Side-chain replacements in an antibody Fv against a DeoR-like sensor domain

The site on the target, a Lactobacillus DeoR-like transcriptional repressor C-terminal sensor domain-containing protein, poses a problem of mixed chemistry. A binder must cover nonpolar helical surface while accommodating the acidic and basic side chains around it. All structures and outcomes here are computed rather than measured, with each effect obtained by comparing how predicted interfaces rate.

Target: MIEYVKHFIATHFFSKFHARLAFIYPSTITTDGLYMADVEQTQIKRIMLVNSNIVLALIDHTKFNNNNDFVKLCDLDYLDYVITDRPISDDTILQALKKNRVNIIYKKLGGIL

Starting Fv: VH: QVQLQESGPGLVKPSETLSLTCTVSGFSISDYDWHWVRQAPGKGLEWLGVIYENGKTDYNTPFTSRLTISVDTSKNQFSLKLSSVTAADTAVYYCARADVYAFDHWGQGTLVTVSS VL: EIVLTQSPDFQSVTPKEKVTITCRASQSVGLYLHWYQQKPDQSPKLLIKHATRLNSGIPSRFSGSGSGTDFTLTINSLEAEDAATYYCQQTKSSPLTFGQGTKLEIK

Predicted structure:
Amino acid sequence: MIEYVKHFIATHFFSKFHARLAFIYPSTITTDGLYMADVEQTQIKRIMLVNSNIVLALIDHTKFNNNNDFVKLCDLDYLDYVITDRPISDDTILQALKKNRVNIIYKKLGGIL
Amino acid sequence: QVQLQESGPGLVKPSETLSLTCTVSGFSISDYDWHWVRQAPGKGLEWLGVIYENGKTDYNTPFTSRLTISVDTSKNQFSLKLSSVTAADTAVYYCARADVYAFDHWGQGTLVTVSS
Amino acid sequence: EIVLTQSPDFQSVTPKEKVTITCRASQSVGLYLHWYQQKPDQSPKLLIKHATRLNSGIPSRFSGSGSGTDFTLTINSLEAEDAATYYCQQTKSSPLTFGQGTKLEIK
């Protein structure tokens, strides 16, 4: 994951001068937003969101619409990118991300889209 | 879609309590911070206070003795009570949602007039 | 209490022109500064959050810049519908405060 993220940054953001990036590892993404494990995580990540101009969520395919007692971090309109391991199969999530103009990037066998 | 709607009496007598309710639809009230803001006729915006997602409140200094903000999660509502009102409390009252500190949704506002 | 002072208080502007509105904070608010538009008889509408981030659904002719104490809202090509009062707001410290407002009119 760390090497993938470093490579993604180098290939997609190297030319973006002065970008401030926030990498969020949410416990789940739903049509209602991004959720974290607890209140402490949400407080820390909200400060990161204020201080960033590009927000990337890193999440695997098993974590979309995971209905646990997570704490809401923010709405989907804070996202610029979602980086995931497989194409999103849940149409409601896919449509919500597209409505919020989120760029969806997934790793196929042997590469990054 | 998130919608906020203020409700309550438009006319309140001096010395009585102004009571307003904001009804929230589209999202759980427990997921956000909820604010009250007012605007006297022809004037700017004045922040009154907040109830946080954890139920704690914070009030603007002039209102600490008169203002109560509360939440009813079963009705998806939060409320304002302002006691001992005077003509100076005449204003349009707005409820607002904060998402990562920014007030991204506002109610339509309701005019409350304090008059004998 | 953090005082926000906007400039100008009022501006009459020709359509298609660039408009700038400034907000100066009495002490640093970092990036905890937001911009709202309010048309007559309407509630405020969030334009810019965290000094520079365009809110979802807001036209790209709006932009924000600055950090700390000095902030600017820019409308790059003014449209007739942009006639409104504009407010900055800080959320760094309680009590939360708004600027006094800047009224824009079409020439």
């Amino acid at each position: 994951m760390i090497e993938y993220v470093k490579h993604f940054i180098a290939t997609h953001f190297f030319s973006k001068f002065h970008a401030r990036l926030a990498f969020i590892y949410p416990s789940t993404i739903t049509t209602d937003g991004l959720y974290m494990a607890d209140v402490e995580q949400t407080q820390i990540k909200r400060i990161m969101l204020v201080n960033s101009n590009i927000v990337l969520a890193l999440i695997d395919h098993t974590k979309f619409n995971n209905n646990n007692d997570f704490v809401k971090l923010c709405d989907l309109d804070y996202l610029d990118y979602v980086i995931t391991d497989r194409p999103i199969s849940d149409d409601t999530i896919l449509q919500a991300l597209k409505k919020n103009r989120v760029n969806i990037i997934y790793k196929k066998l042997g590469g990054i889209l | 879609q998130v919608q906020l709607q203020e409700s309550g009496p438009g006319l309140v007598k001096p010395s009585e309590t102004l009571s307003l309710t904001c009804t929230v639809s589209g999202f759980s009230i427990s997921d956000y911070d909820w604010h009250w803001v007012r605007q006297a006729p022809g004037k700017g915006l004045e922040w009154l206070g907040v109830i946080y997602e954890n139920g704690k409140t914070d009030y603007n200094t002039p209102f600490t003795s008169r203002l109560t903000i509360s939440v009813d999660t079963s009705k998806n509502q939060f409320s304002l009570k302002l006691s001992s009102v005077t003509a100076a409390d005449t204003a349009v009252y707005y409820c607002a949602r904060a998402d990562v500190y920014a007030f991204d949704h506002w109610g339509q506002g309701t005019l409350v007039t304090v008059s004998s | 209490e953090i005082v926000l002072t906007q400039s100008p208080d009022f501006q009459s502007v020709t359509p298609k022109e660039k408009v700038t509105i400034t907000c100066r904070a009495s002490q640093s608010v970092g990036l905890y500064l937001h911009w709202y538009q309010q048309k007559p008889d309407q509630s405020p509408k969030l334009l810019i959050k965290h000094a520079t981030r365009l809110n979802s659904g807001i036209p790209s002719r709006f932009s924000g810049s600055g950090s700390g104490t000095d902030f600017t809202l820019t409308i790059n090509s003014l449209e007739a519908e942009d006639a409104a009062t504009y407010y900055c707001q800080q959320t760094k410290s309680s009590p939360l405060t708004f600027g006094q407002g800047t009224k824009l009119e079409i020439k």

Binder residues carry H: for the heavy chain or L: for the light chain, and target residues have no prefix. Numbering is sequential along each chain.

At the start, H:Val100 lies against Arg46, Leu49, Cys74 and Tyr78, and L:His50 against Val50 and Tyr78. Salt bridges join H:Glu53 to Arg46, H:Arg97 to Asp75, L:Lys49 to Asp77 and L:Arg53 to Asp80. Each mutant is made from, and compared with, the best design so far, called the working design.

(1) With asparagine in place of H:Asp99 and leucine in place of L:Lys92, the mutant outperforms the starting design in silico. The CDR-H3 aspartate sits near Asp75 and Asp77, and the neutral amide plausibly relieves that repulsion while keeping the backbone hydrogen bond to Tyr78. Neither residue at L:92, in CDR-L3, makes a lasting target contact. The two effects are not separated here, and both replacements are kept.

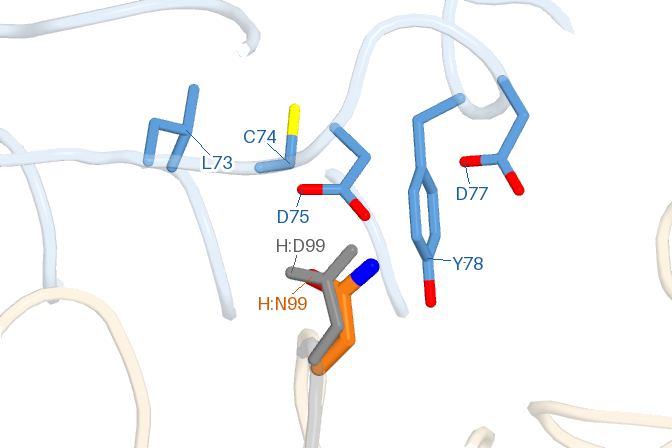
Asparagine (new side chain, orange) in place of H:Asp99 (old side chain, gray), with target residues in blue, including Asp75, Asp77 and Tyr78. In every panel, a dashed line is a polar contact in that particular model; some don't hold up in repeat predictions, and the text doesn't count them.

(2) Methionine in place of H:Phe103 outperforms the working design in silico and is carried forward. This CDR-H3 position has no persistent contact with the target before or after, so the contacts do not explain the gain.

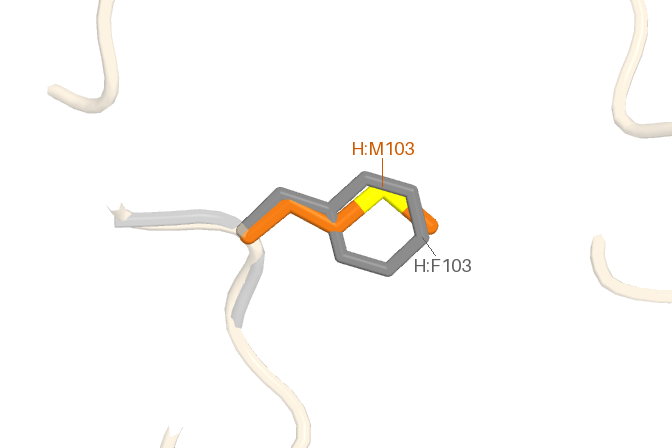
Methionine in place of H:Phe103, with no target residue near enough to draw.

(3) A mutant with lysine in place of H:Asn99, methionine in place of L:Lys49 and glutamine in place of L:His50 underperforms severely in silico. All three original residues touch Tyr78, and the mutant cannot be placed reliably on the target. Disturbing that cluster is a possible cause, though no single replacement can be blamed.

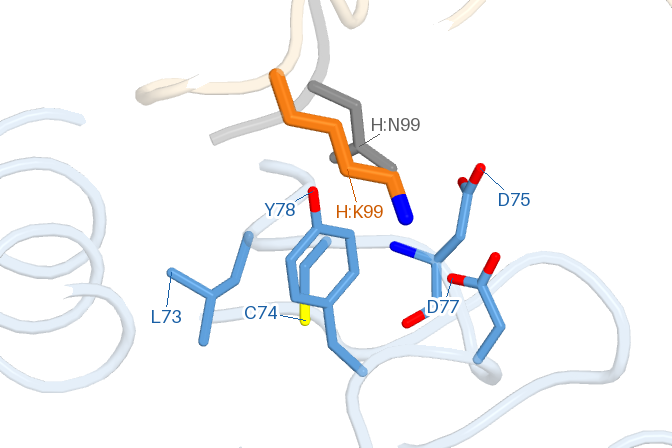
Lysine in place of H:Asn99, overlaid on the earlier pose near Asp75, Asp77 and Tyr78.

(4) Glutamate in place of L:Ser93 performs on a par with the working design and is not adopted. Neither side chain at this CDR-L3 position engages the target consistently, which fits the indifference to added charge.

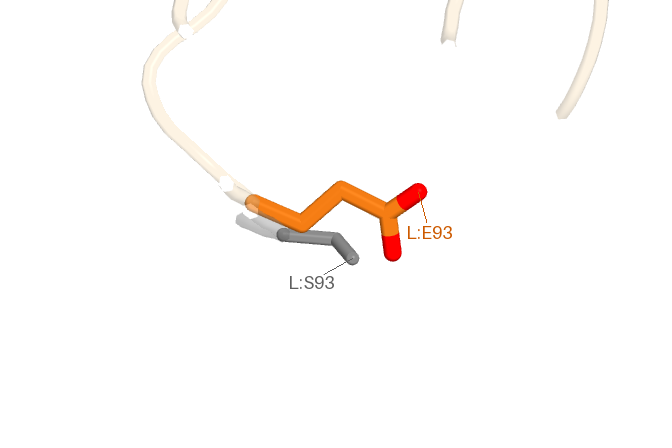
Glutamate in place of L:Ser93, with no target residue within drawing range.

(5) Serine in place of L:Lys49 underperforms in silico by a wide margin. The framework lysine rests against Tyr78, which the short serine hardly reaches. L:His50 gains a hydrogen bond to Tyr78, but L:Arg53 loses its salt bridge to Asp80 and L:Ser56 leaves Asp77. Lysine's length, and perhaps its charge, seems to support this acidic edge of the interface.

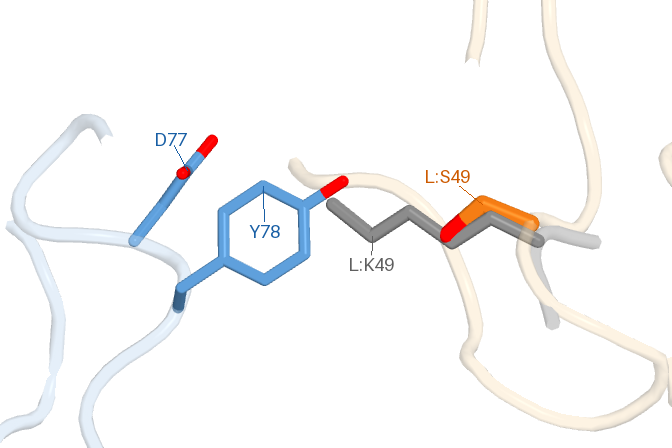
Serine in place of L:Lys49, beside Asp77 and Tyr78.

(6) Combining phenylalanine in place of H:Asn54, aspartate in place of H:Tyr101 and glutamate in place of L:Ser93 gives a mutant that outperforms in silico. In CDR-H2, the phenylalanine reaches nonpolar Val39, where asparagine has no regular partner. In CDR-H3, the aspartate gives up tyrosine's packing against Arg46 and Val50 and only grazes Tyr78. New hydrogen bonds include H:Asp31 to Tyr35 and L:Tyr32 to Asn51, while some packing elsewhere lapses. The added contacts may outweigh the losses, but credit belongs to the set, and all three replacements enter the working design.

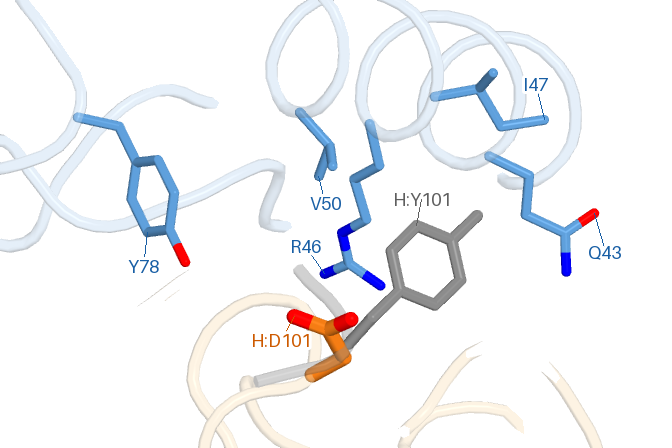
Aspartate in place of H:Tyr101, with Arg46, Val50 and Tyr78.

(7) With valine in place of H:Tyr32, glutamate in place of L:Leu31 and leucine in place of L:Arg53, the mutant greatly underperforms in silico. No dependable complex emerges. Valine cannot make the CDR-H1 tyrosine's hydrogen bonds to Lys72 and Asp75, a likely but unisolated cost, since the two original light-chain residues only brush the target.

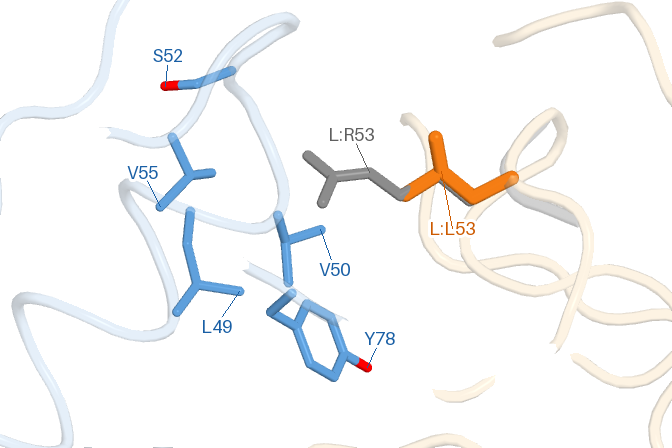
Leucine in place of L:Arg53, overlaid on the earlier pose near Val50, Val55 and Tyr78.

(8) Lysine in place of L:Arg53 roughly matches the working design, which keeps arginine. This CDR-L2 position trades glancing contact with Val55 and Tyr78 for a hydrogen bond to the Ser52 backbone, apparently an even exchange between two long basic side chains.

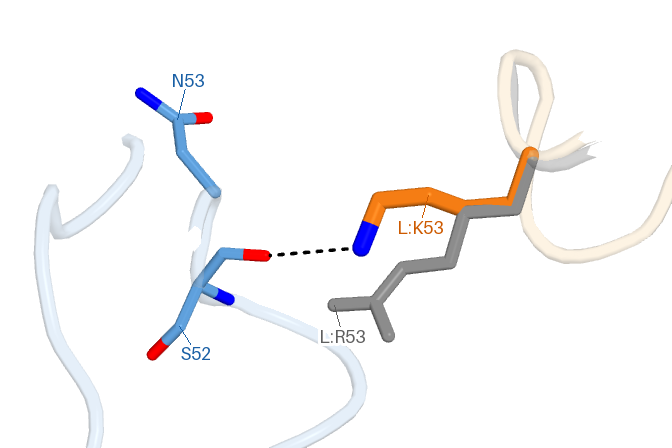
Lysine in place of L:Arg53 near Ser52 and Asn53, with the earlier binder overlaid on the new pose.

(9) The mutant carrying phenylalanine in place of H:Asp31, tryptophan in place of H:Tyr32 and leucine in place of H:Phe54 underperforms heavily in silico. Its position on the target is uncertain. The original CDR-H1 pair hydrogen-bonds to Tyr35, Lys72 and Asp75, and bulkier, less polar rings may suit that patch poorly. Altered packing between H:54 and Val39 could also contribute.

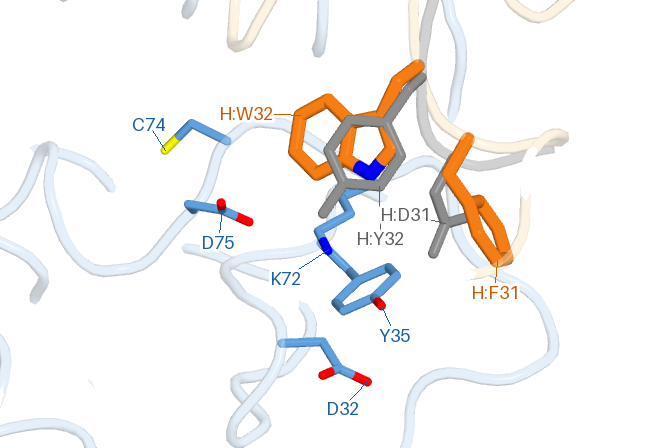
Tryptophan in place of H:Tyr32 and phenylalanine in place of H:Asp31, with Tyr35, Lys72 and Asp75.

(10) Together, aspartate in place of H:Glu53, isoleucine in place of H:Val100 and asparagine in place of L:Thr52 underperform in silico. The shorter CDR-H2 acid still pairs with Arg46, the isoleucine adds Leu49 and Val50 to valine's contacts, and L:52 remains without a stable partner. However, the binder shifts and H:Phe54 loses Val39, suggesting that extra local packing need not improve the overall fit.

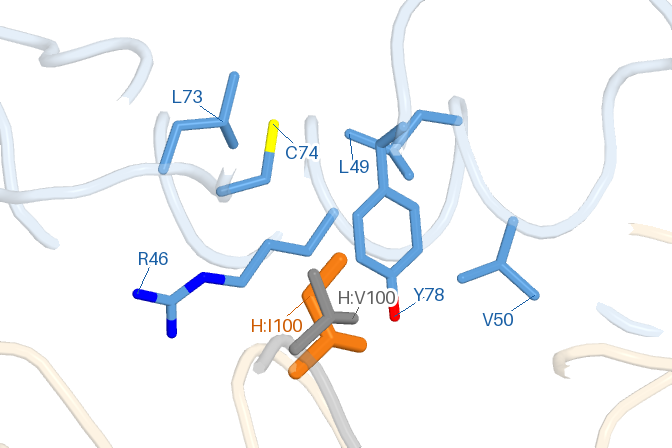
Isoleucine in place of H:Val100 near Arg46, Leu49, Val50 and Tyr78, with the earlier binder overlaid on the new pose.

(11) With aspartate in place of H:Asn99, proline in place of H:Val100 and lysine in place of L:Arg53, the mutant underperforms sharply in silico. It yields no trustworthy binding geometry. Because the lysine alone is neutral in mutant 8, suspicion falls on CDR-H3, where aspartate returns negative charge beside Asp75 and Asp77 and proline constrains the backbone.

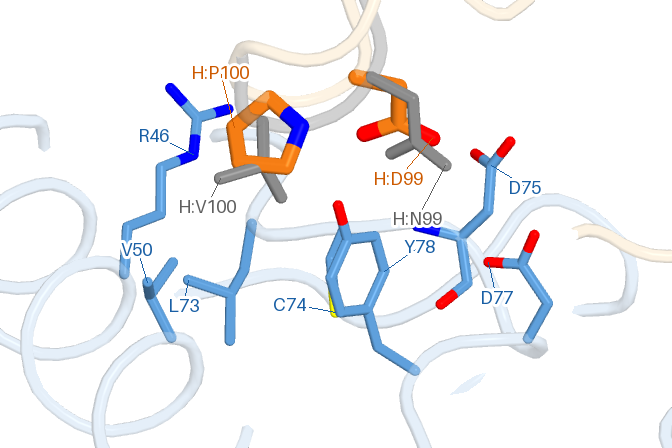
Proline in place of H:Val100 and aspartate in place of H:Asn99, overlaid on the earlier pose near Arg46, Asp75, Asp77 and Tyr78.

(12) Leucine in place of H:Trp34 outperforms in silico and joins the working design. Neither residue at this CDR-H1 position holds a target contact. An indirect effect on loop shape is conceivable, but the contacts offer no explanation.

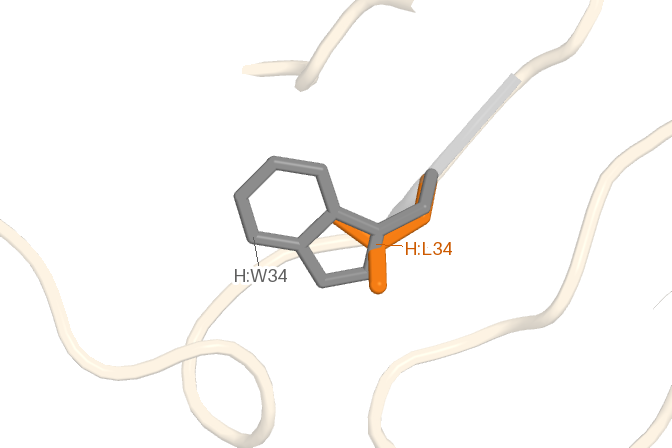
Leucine in place of H:Trp34, with no target residue close enough to show.

(13) A mutant with asparagine in place of H:Phe54, aspartate in place of H:Asn99 and arginine in place of L:Leu31 underperforms by a large margin in silico. The CDR-L1 arginine gains hydrogen bonds to the backbone of Val50 and Ser52. These apparently cannot offset the loss of phenylalanine's packing against Val39, Thr42, Gln43 and Val71, together with an acid beside Asp75 and Asp77.

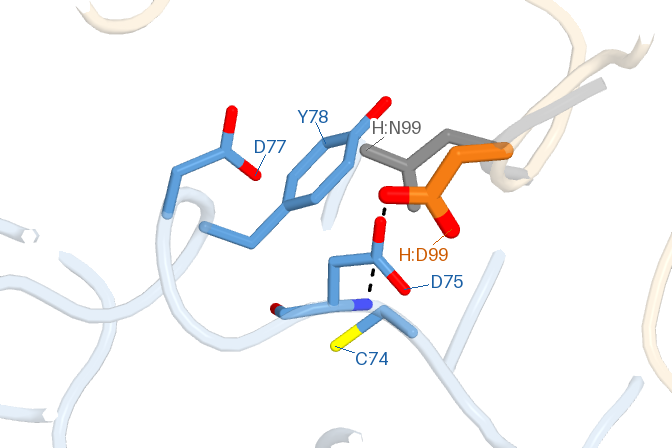
Aspartate in place of H:Asn99, with Cys74, Asp75, Asp77 and Tyr78.

(14) Methionine in place of L:Arg53 runs about level with the working design and is not kept. Packing against Tyr78 persists without the Asp80 salt bridge. That bridge seems dispensable, although new contacts elsewhere, including a salt bridge from H:Asp33 to Arg46, may compensate.

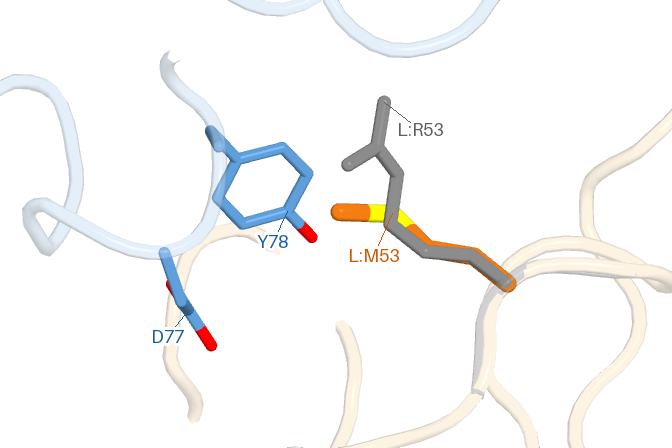
Methionine in place of L:Arg53 near Asp77 and Tyr78, with the earlier binder overlaid on the new pose.

(15) Aspartate in place of H:Asn99 underperforms in silico. Packing against Asp75 and Tyr78 survives, but the hydrogen bonds to Asp77 and Tyr78 disappear, and a carboxylate again faces Asp75 and Asp77. This isolates a preference for the amide, probably electrostatic in origin. The loss is smaller than in mutant 13, implying that the other replacements there add to the cost.

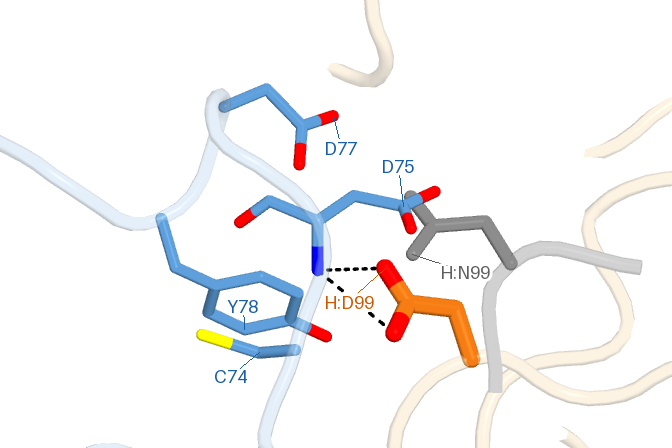
Aspartate in place of H:Asn99, beside Cys74, Asp75, Asp77 and Tyr78.

The best design overall is mutant 12, which far outperforms the start in silico and has a confidently predicted interface. It carries H:Leu34, H:Phe54, H:Asn99, H:Asp101, H:Met103, L:Leu92 and L:Glu93.

Final Fv: VH: QVQLQESGPGLVKPSETLSLTCTVSGFSISDYDLHWVRQAPGKGLEWLGVIYEFGKTDYNTPFTSRLTISVDTSKNQFSLKLSSVTAADTAVYYCARANVDAMDHWGQGTLVTVSS VL: EIVLTQSPDFQSVTPKEKVTITCRASQSVGLYLHWYQQKPDQSPKLLIKHATRLNSGIPSRFSGSGSGTDFTLTINSLEAEDAATYYCQQTLESPLTFGQGTKLEIK

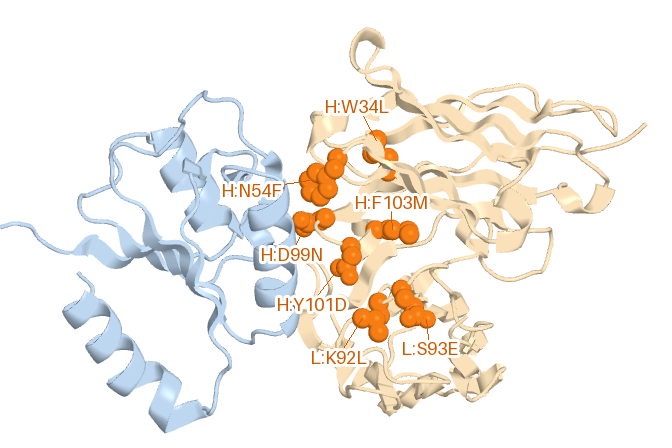
The final complex, with the target pale blue, the binder pale orange and side chains that differ from the start as orange spheres.

The predictions favor a binder that surrounds Tyr78 and meets the neighboring acids with neutral polar or basic groups. The clearest preferences are asparagine over aspartate at H:99 and a long lysine over serine at L:49. Compact, nonpolar H:Val100 and the ring of L:His50 add packing against Tyr78, while H:Arg97 pairs with Asp75 and H:Glu53 with Arg46. Combined replacements suggest, less firmly, keeping hydrogen-bonding side chains at H:31 and H:32 and an aromatic ring at H:54 against Val39 and Val71.

Away from direct contact, the predictions favor H:Leu34 and H:Met103 for reasons that remain unclear. L:53 tolerates arginine, lysine or methionine. The changes to avoid are an acid at H:99, a short side chain at L:49, and simultaneous remodelling of the residues around Tyr78 or of the polar CDR-H1 pair.